Biochemist: What is the target?

Structural biologist: Actin-binding IPP from Paramuricea clavata, possibly just one domain of it.

Biochemist: Here is the target sequence: MQQARFSHGVSIFGDKTLILGGRVDWFSTTNLASVLLYDITKNECKELAALPYPVSGMATVKWGDDSVIIVGGADSDGQPLNKVLLYNIKTQKSHMLPDMESKRRGCVAAVVRDTVIVMGGRNKRGKCLMSVECFRFDRYSWQELPEMHTAKYLATAVVC

And the starting design, an 86-residue minibinder: GKRRRRVLPKSLKVKDEDGNEVPVSVSVAIDEEDGKIRRKNFVFRAKEYELALKAAKIELEKLKKKGYKPELHELGNRVLIQLKPQ

Computed backbone of the complex, before any changes:
Amino acid sequence: MQQARFSHGVSIFGDKTLILGGRVDWFSTTNLASVLLYDITKNECKELAALPYPVSGMATVKWGDDSVIIVGGADSDGQPLNKVLLYNIKTQKSHMLPDMESKRRGCVAAVVRDTVIVMGGRNKRGKCLMSVECFRFDRYSWQELPEMHTAKYLATAVVC
Amino acid sequence: GKRRRRVLPKSLKVKDEDGNEVPVSVSVAIDEEDGKIRRKNFVFRAKEYELALKAAKIELEKLKKKGYKPELHELGNRVLIQLKPQ
Repeated sequence: MQQARFSHGVSIFGDKTLILGGRVDWFSTTNLASVLLYDITKNECKELAALPYPVSGMATVKWGDDSVIIVGGADSDGQPLNKVLLYNIKTQKSHMLPDMESKRRGCVAAVVRDTVIVMGGRNKRGKCLMSVECFRFDRYSWQELPEMHTAKYLATAVVC
Repeated sequence: GKRRRRVLPKSLKVKDEDGNEVPVSVSVAIDEEDGKIRRKNFVFRAKEYELALKAAKIELEKLKKKGYKPELHELGNRVLIQLKPQ
């Protein structure tokens, strides 16, 4: 039996849709850690291993054939997170990547080659962030980029 | 302090299941500050992921025998070993 979700992550793998976390309603801070894989061709939903923490309002980007990177979001108190997580849908293992410099809820993320670019979102005080960070896998670290001439946190994740 | 980053390509070979020698690409990223190494990362890539992992595990053991405390991270399509100075 599936519960309603808001602000969950979504990622598509062929005929299957991955649904990550979220929260149960607008006025509750109860976040979900559950992970669902929905097979649209069979109309079947399978529960995968849960995320290591409940989260909503995260950004998601695909990584390779079988993985998704989950960036930021909010905890059950509604506070922004700087956590970053690599989740593999086949092994169902979670791997925590290094924390971002800034905590961000409602950010956008994209992957360009071997770099994860994260921009925008809101901070602890609810203000829109103008900063951009990137994670390079060969450095295994985040680096804040100089603020771009465009300061909009609404930049789309289709940059890649 | 002055910071500098270098990336040095390296290649090594491992045997696959059939005994064939297969190349593994290694990128060695070195971060320095004021002439001192702050971080050294080894990124292993191969045609088949398991060969990259095999090569990384061999290098991990070599580094441990030298007294380092390397960290190995499996990152889906590559393997990373992070080495901080002793």

Where does it sit?

Structural biologist: Against target strands carrying W63, H95 and Y140, and loops carrying D114, F137, D138 and R139, a mix of aromatic and charged side chains. All structures and binding outcomes here are computed, not measured.

Biochemist: Take the change L80Y, in the binder's fifth strand.

Structural biologist: L80 rests against the target's D138 and Y140. With tyrosine, computed binding drops sharply. No reliable pose emerges, so I can only suggest that the larger ring does not fit.

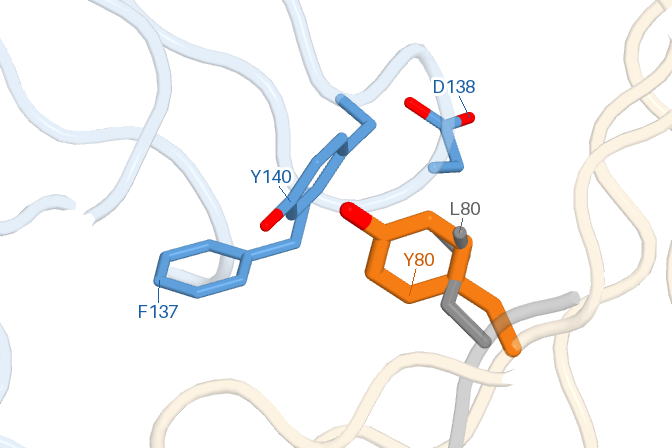
L80Y overlaid on the earlier pose near target F137, D138 and Y140, with the old side chain gray, the new one orange and target residues blue. In every panel, a dashed line is a polar contact in that particular model; the description keeps to bonds found in a majority of the models.

Biochemist: What about L75E, in the fourth strand?

Structural biologist: L75 lies against the target's F137 and Y140, and its backbone hydrogen-bonds to target W63. Predicted affinity falls steeply, and the binder's placement becomes uncertain. Burying a charge among aromatic rings is probably costly.

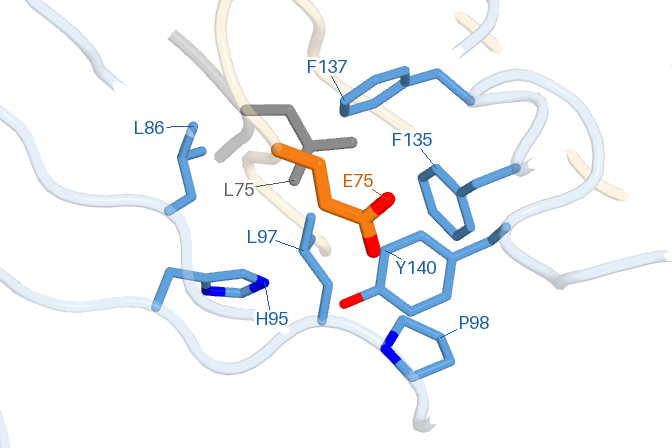
L75E overlaid on the earlier pose near target H95, F137 and Y140.

Biochemist: And D31L, in the second strand?

Structural biologist: D31 forms a salt bridge with the target's R139. Computed binding holds about level. Leucine finds no lasting contact, and binder R4 replaces R5 against R139. The bridge seems dispensable, but the starting design remains the running best.

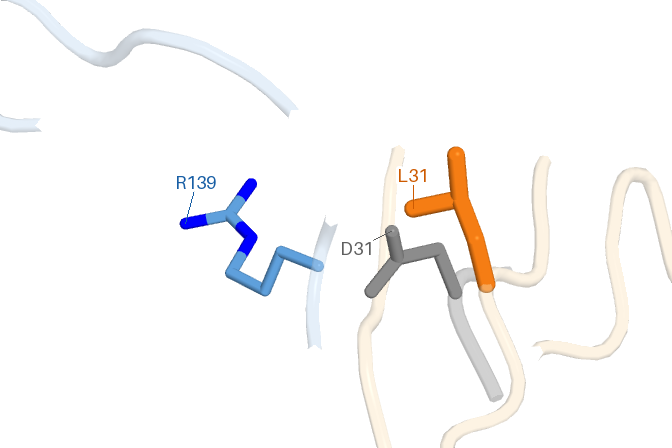
D31L beside target R139.

Biochemist: How does L75F fare?

Structural biologist: It replaces the leucine touching target F137 and Y140, and the modelled interaction gets weaker. The pose is unreliable. Phenylalanine is nonpolar too, so size or shape may be the difficulty.

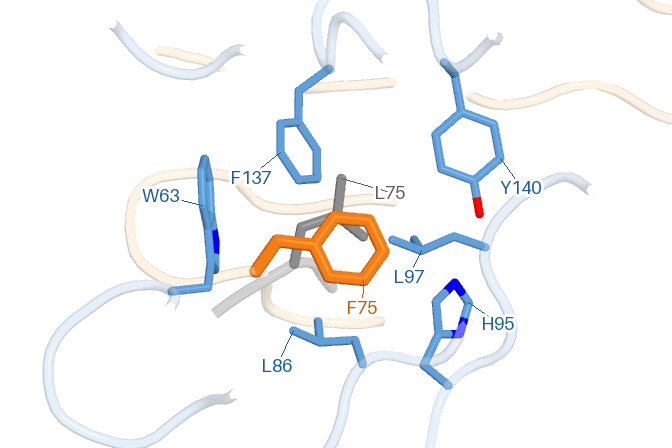
L75F with target W63, F137 and Y140.

Biochemist: What does R78A do, in the fifth strand?

Structural biologist: R78 leans on the target's W63 and pairs with its D114. Predicted affinity hardly moves, so the change is not kept. Alanine makes no stable contact, but the binder shifts, bringing its V7 to target R139 and its S27 to D138, which may compensate.

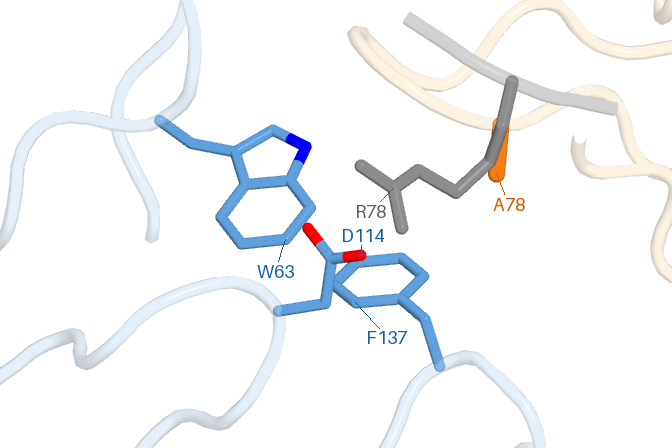
R78A with target W63, D114 and F137.

Biochemist: And R3K, in the first strand?

Structural biologist: R3 has no persistent contact with the target. Computed binding goes up, making this the running best. Lysine has none either, but binder R4 now meets target R139, the R5 backbone hydrogen-bonds to it, and R6 pairs with target D138, while some earlier contacts go. Any benefit looks indirect.

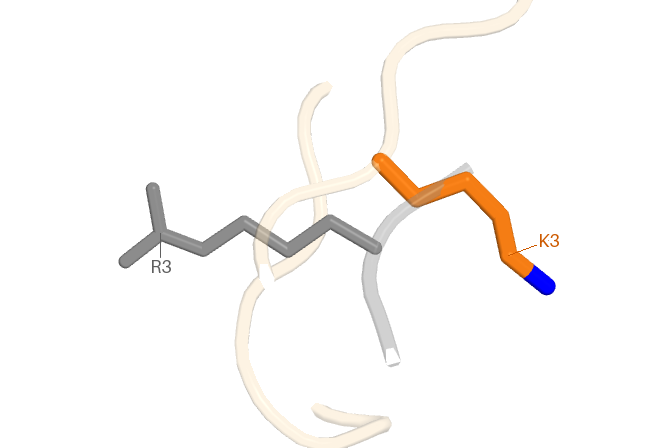
R3K, with no target residue near enough to draw.

Biochemist: With K3 in place, what about L75Q?

Structural biologist: L75 still touches the target's F137 and Y140. The modelled interaction gets much weaker, with no trustworthy pose. Glutamine is uncharged, so polarity alone may be unwelcome here.

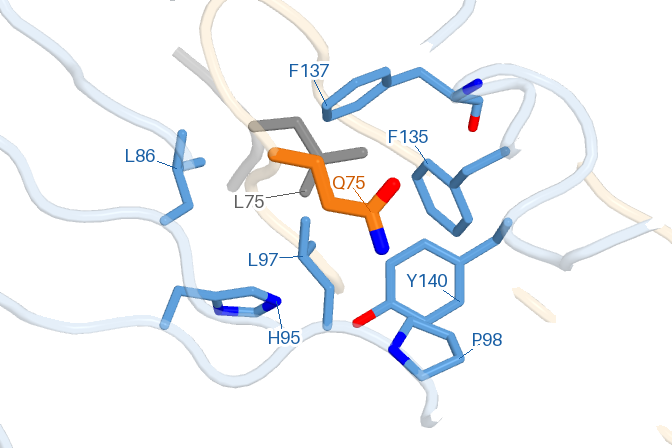
L75Q overlaid on the earlier pose near target H95, F137 and Y140.

Biochemist: N41E, in the third strand?

Structural biologist: N41 hydrogen-bonds to the backbone of target R139. There is a large fall in predicted affinity, and the pose is in doubt. Glutamate cannot donate a hydrogen bond as asparagine can, and target D138 may repel it.

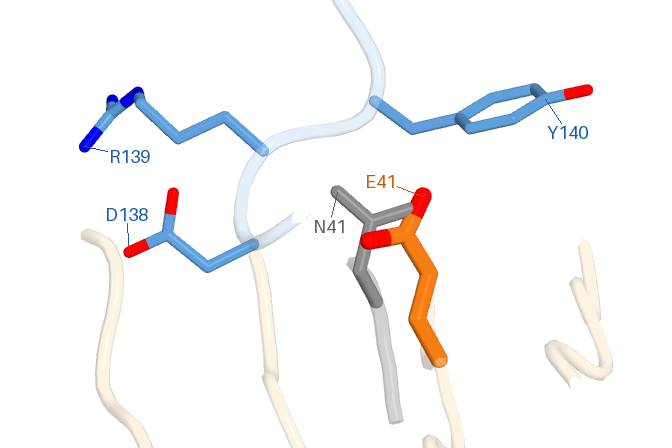
N41E with target D138, R139 and Y140.

Biochemist: What happens with R4L?

Structural biologist: R4 lies against the target's R139, despite their like charges, and hydrogen-bonds to target S141 and Q143. Computed binding is essentially unchanged, and the running best stands. Leucine keeps only the packing on R139, while binder R45 pairs with target D114. Gains and losses may cancel.

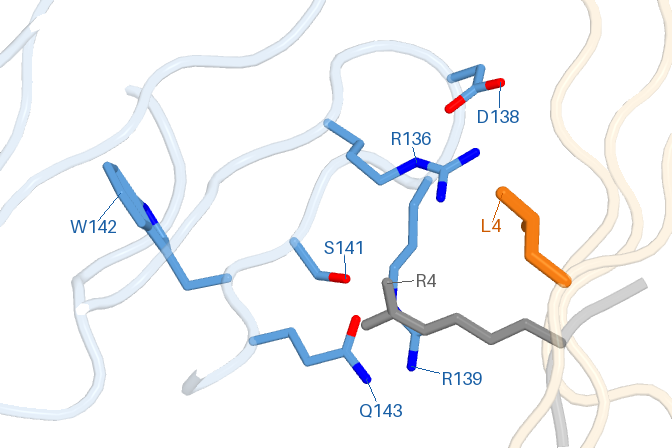
R4L with target R139, S141 and Q143.

Biochemist: And V43A, in the third strand?

Structural biologist: V43 sits against the target's D138. Computed binding goes down a long way. Alanine still reaches D138, but binder R4, R5 and R6 lose contacts with target R139 and D138. Valine's bulk may help seat the binder.

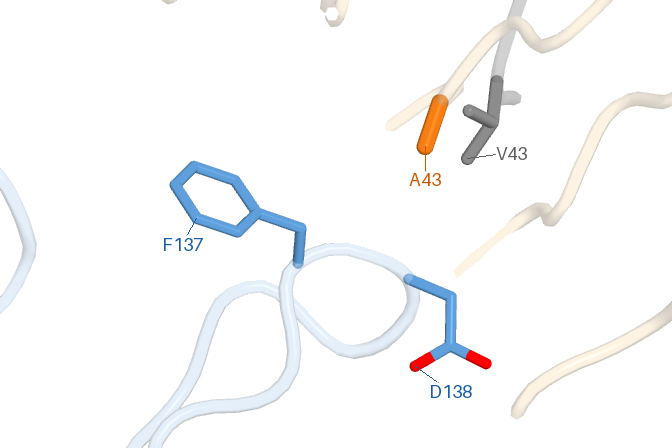
V43A with target F137 and D138.

Biochemist: How about L75N?

Structural biologist: It swaps the leucine against target F137 and Y140 for an amide of similar size. Predicted affinity falls sharply, and no dependable pose appears. Size without nonpolar character is apparently insufficient.

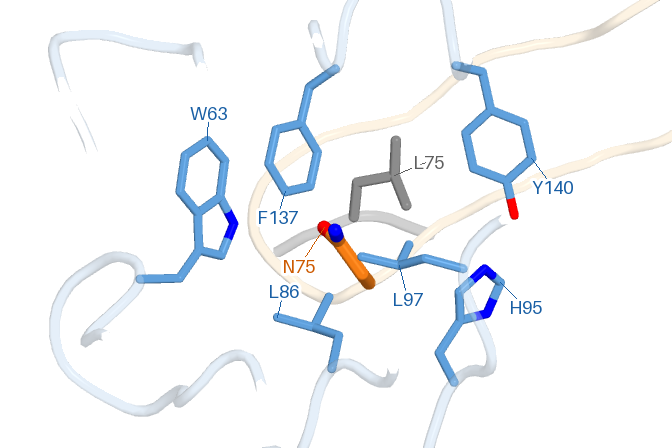
L75N overlaid on the earlier pose near target W63, F137 and Y140.

Biochemist: And L75Y?

Structural biologist: Tyrosine takes that leucine's place by target F137 and Y140, and the modelled interaction gets far weaker. Placement is again uncertain. As with phenylalanine, a broad, rigid ring may fit poorly.

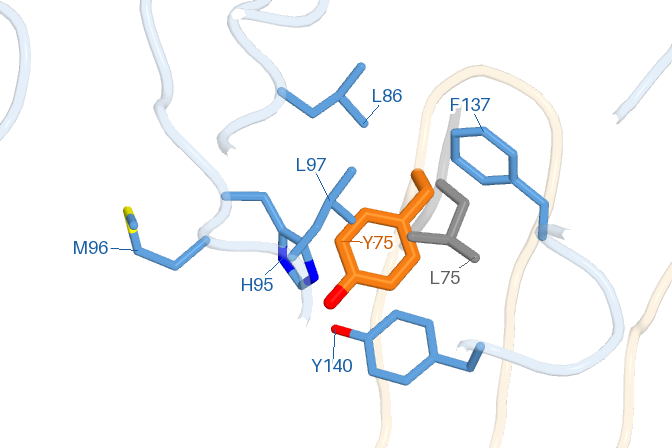
L75Y overlaid on the earlier pose near target H95, F137 and Y140.

Biochemist: What about A29Q, in the second strand?

Structural biologist: A29 touches the target's R139. Predicted affinity stays about the same, so alanine stays. Glutamine touches target D138 instead, and binder N41 gains a hydrogen bond to that residue's backbone, while binder D31 loses its bridge to R139. It looks like an even trade.

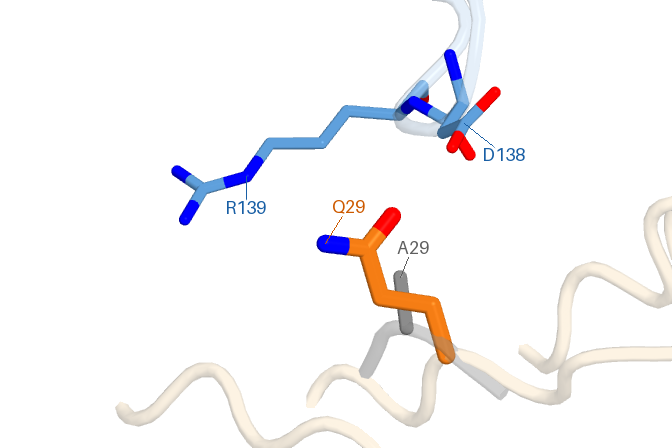
A29Q with target D138 and R139.

Biochemist: What does H73F do, in the fourth strand?

Structural biologist: H73 both contacts and hydrogen-bonds to the target's H95 and Y140. The modelled interaction gets stronger, and R3K/H73F becomes the running best. Phenylalanine touches only H95, and the binder shifts: its R5 meets target S141, V7 meets R139, and S27 hydrogen-bonds to the D138 backbone. A nonpolar ring may suit H95, or the new seating may account for the gain.

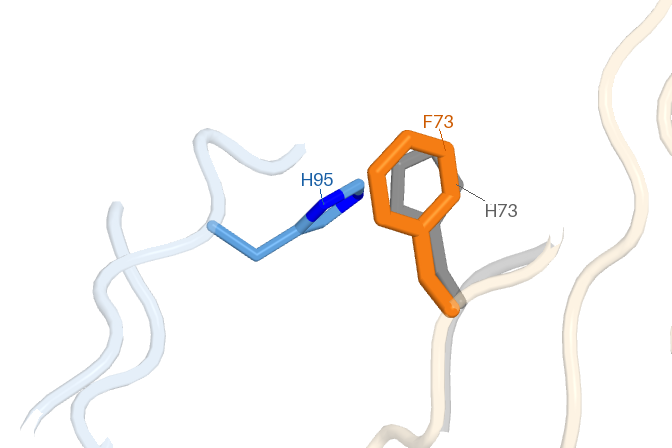
H73F beside target H95, with the old binder overlaid on the new pose.

Biochemist: How does L75F fare alongside F73?

Structural biologist: L75 now lies against the target's H95 and F137, keeping its backbone bond to W63. Computed binding plunges, and the pose cannot be trusted. The shift apparently does not make a ring fit any better.

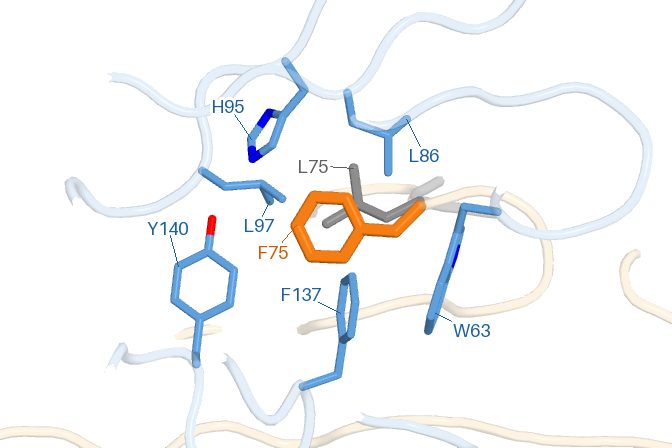
L75F with target W63, H95 and F137.

Biochemist: And R5H, in the first strand?

Structural biologist: R5 pairs with the target's E101, and touches and hydrogen-bonds to its S141. Predicted affinity rises, so R3K/R5H/H73F is the running best. Histidine gives up E101, keeps S141 and hydrogen-bonds to the backbone of target R139. Binder R45 and R78 also form salt bridges with target D138. The shorter side chain may let the binder settle better on this loop.

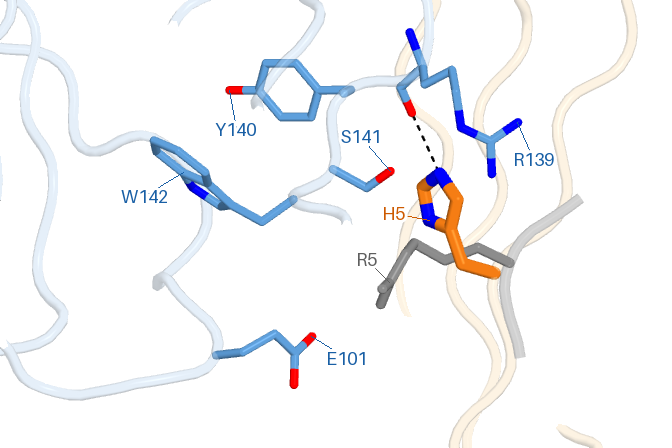
R5H with target E101, R139 and S141.

Biochemist: With H5 present, what about L75F?

Structural biologist: The leucine still touches target H95 and F137. The modelled interaction gets much weaker. Phenylalanine retains those contacts and the backbone bond to W63, and even reaches target L86 and L97. The contacts don't explain the loss, though crowding could.

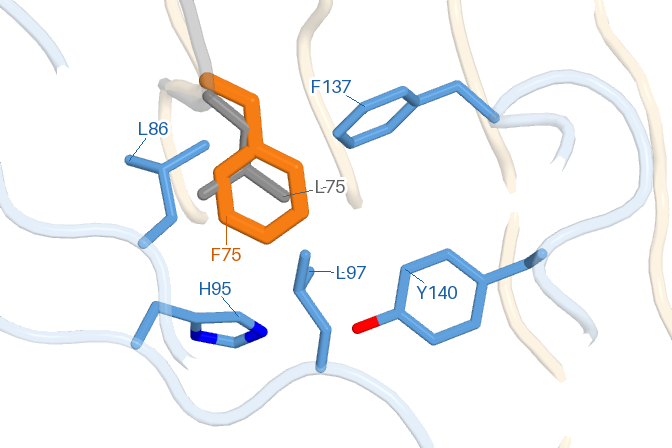
L75F with target L86, H95, L97 and F137.

Biochemist: And V7E, in the first strand?

Structural biologist: V7 rests on the target's R139. Predicted affinity falls heavily. Glutamate forms no lasting contact, even with that arginine, and binder H5 loses its hold on target R139 and S141, while binder R4 moves to target P98 and Y140. Valine's nonpolar packing probably keeps this strand in position.

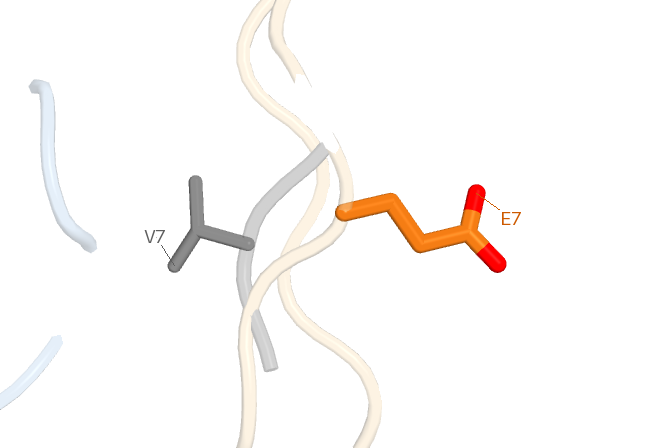
V7E with the old binder overlaid on the new pose and no target residue near enough to draw.

Biochemist: Which design is best overall?

Structural biologist: R3K/R5H/H73F, with a confidently modelled interface and computed binding far above the start. Its sequence is: GKKRHRVLPKSLKVKDEDGNEVPVSVSVAIDEEDGKIRRKNFVFRAKEYELALKAAKIELEKLKKKGYKPELFELGNRVLIQLKPQ

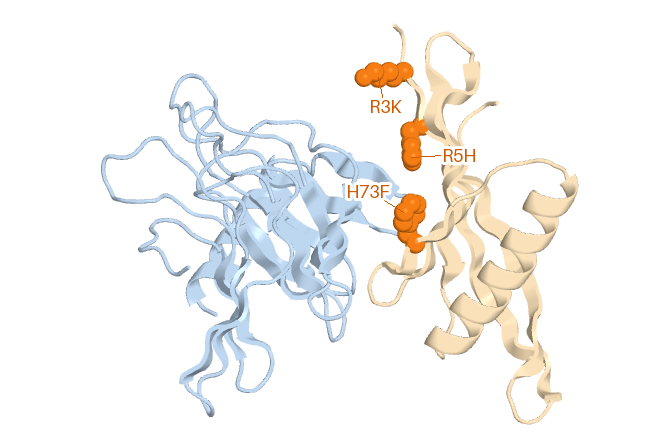
The final complex, with the target pale blue, the binder pale orange and side chains that differ from the start as orange spheres.

Biochemist: So what does this target want from a binder?

Structural biologist: The predictions favor nonpolar side chains of the right size against its aromatic residues. Binder L75 meets target H95 and F137, with a backbone bond to W63, and every charged, polar or aromatic replacement tried there lowers computed binding. Beside it, they favor F73 against target H95, V43 against F137 and Y140, and L80 and N41 against Y140.

Along the target's D138 to S141 stretch, they favor binder H5 for hydrogen bonds and V7 for packing, with K3 helping indirectly. Binder S27, R45 and R78 engage target D138, though those contacts are not tested individually. Positions 4, 29, 31 and 78 tolerate the changes tried in earlier designs, so a salt bridge is not necessarily essential. The predictions argue against glutamate at binder positions 7 and 41, shrinking V43 to alanine, enlarging L80 to tyrosine, and replacing L75.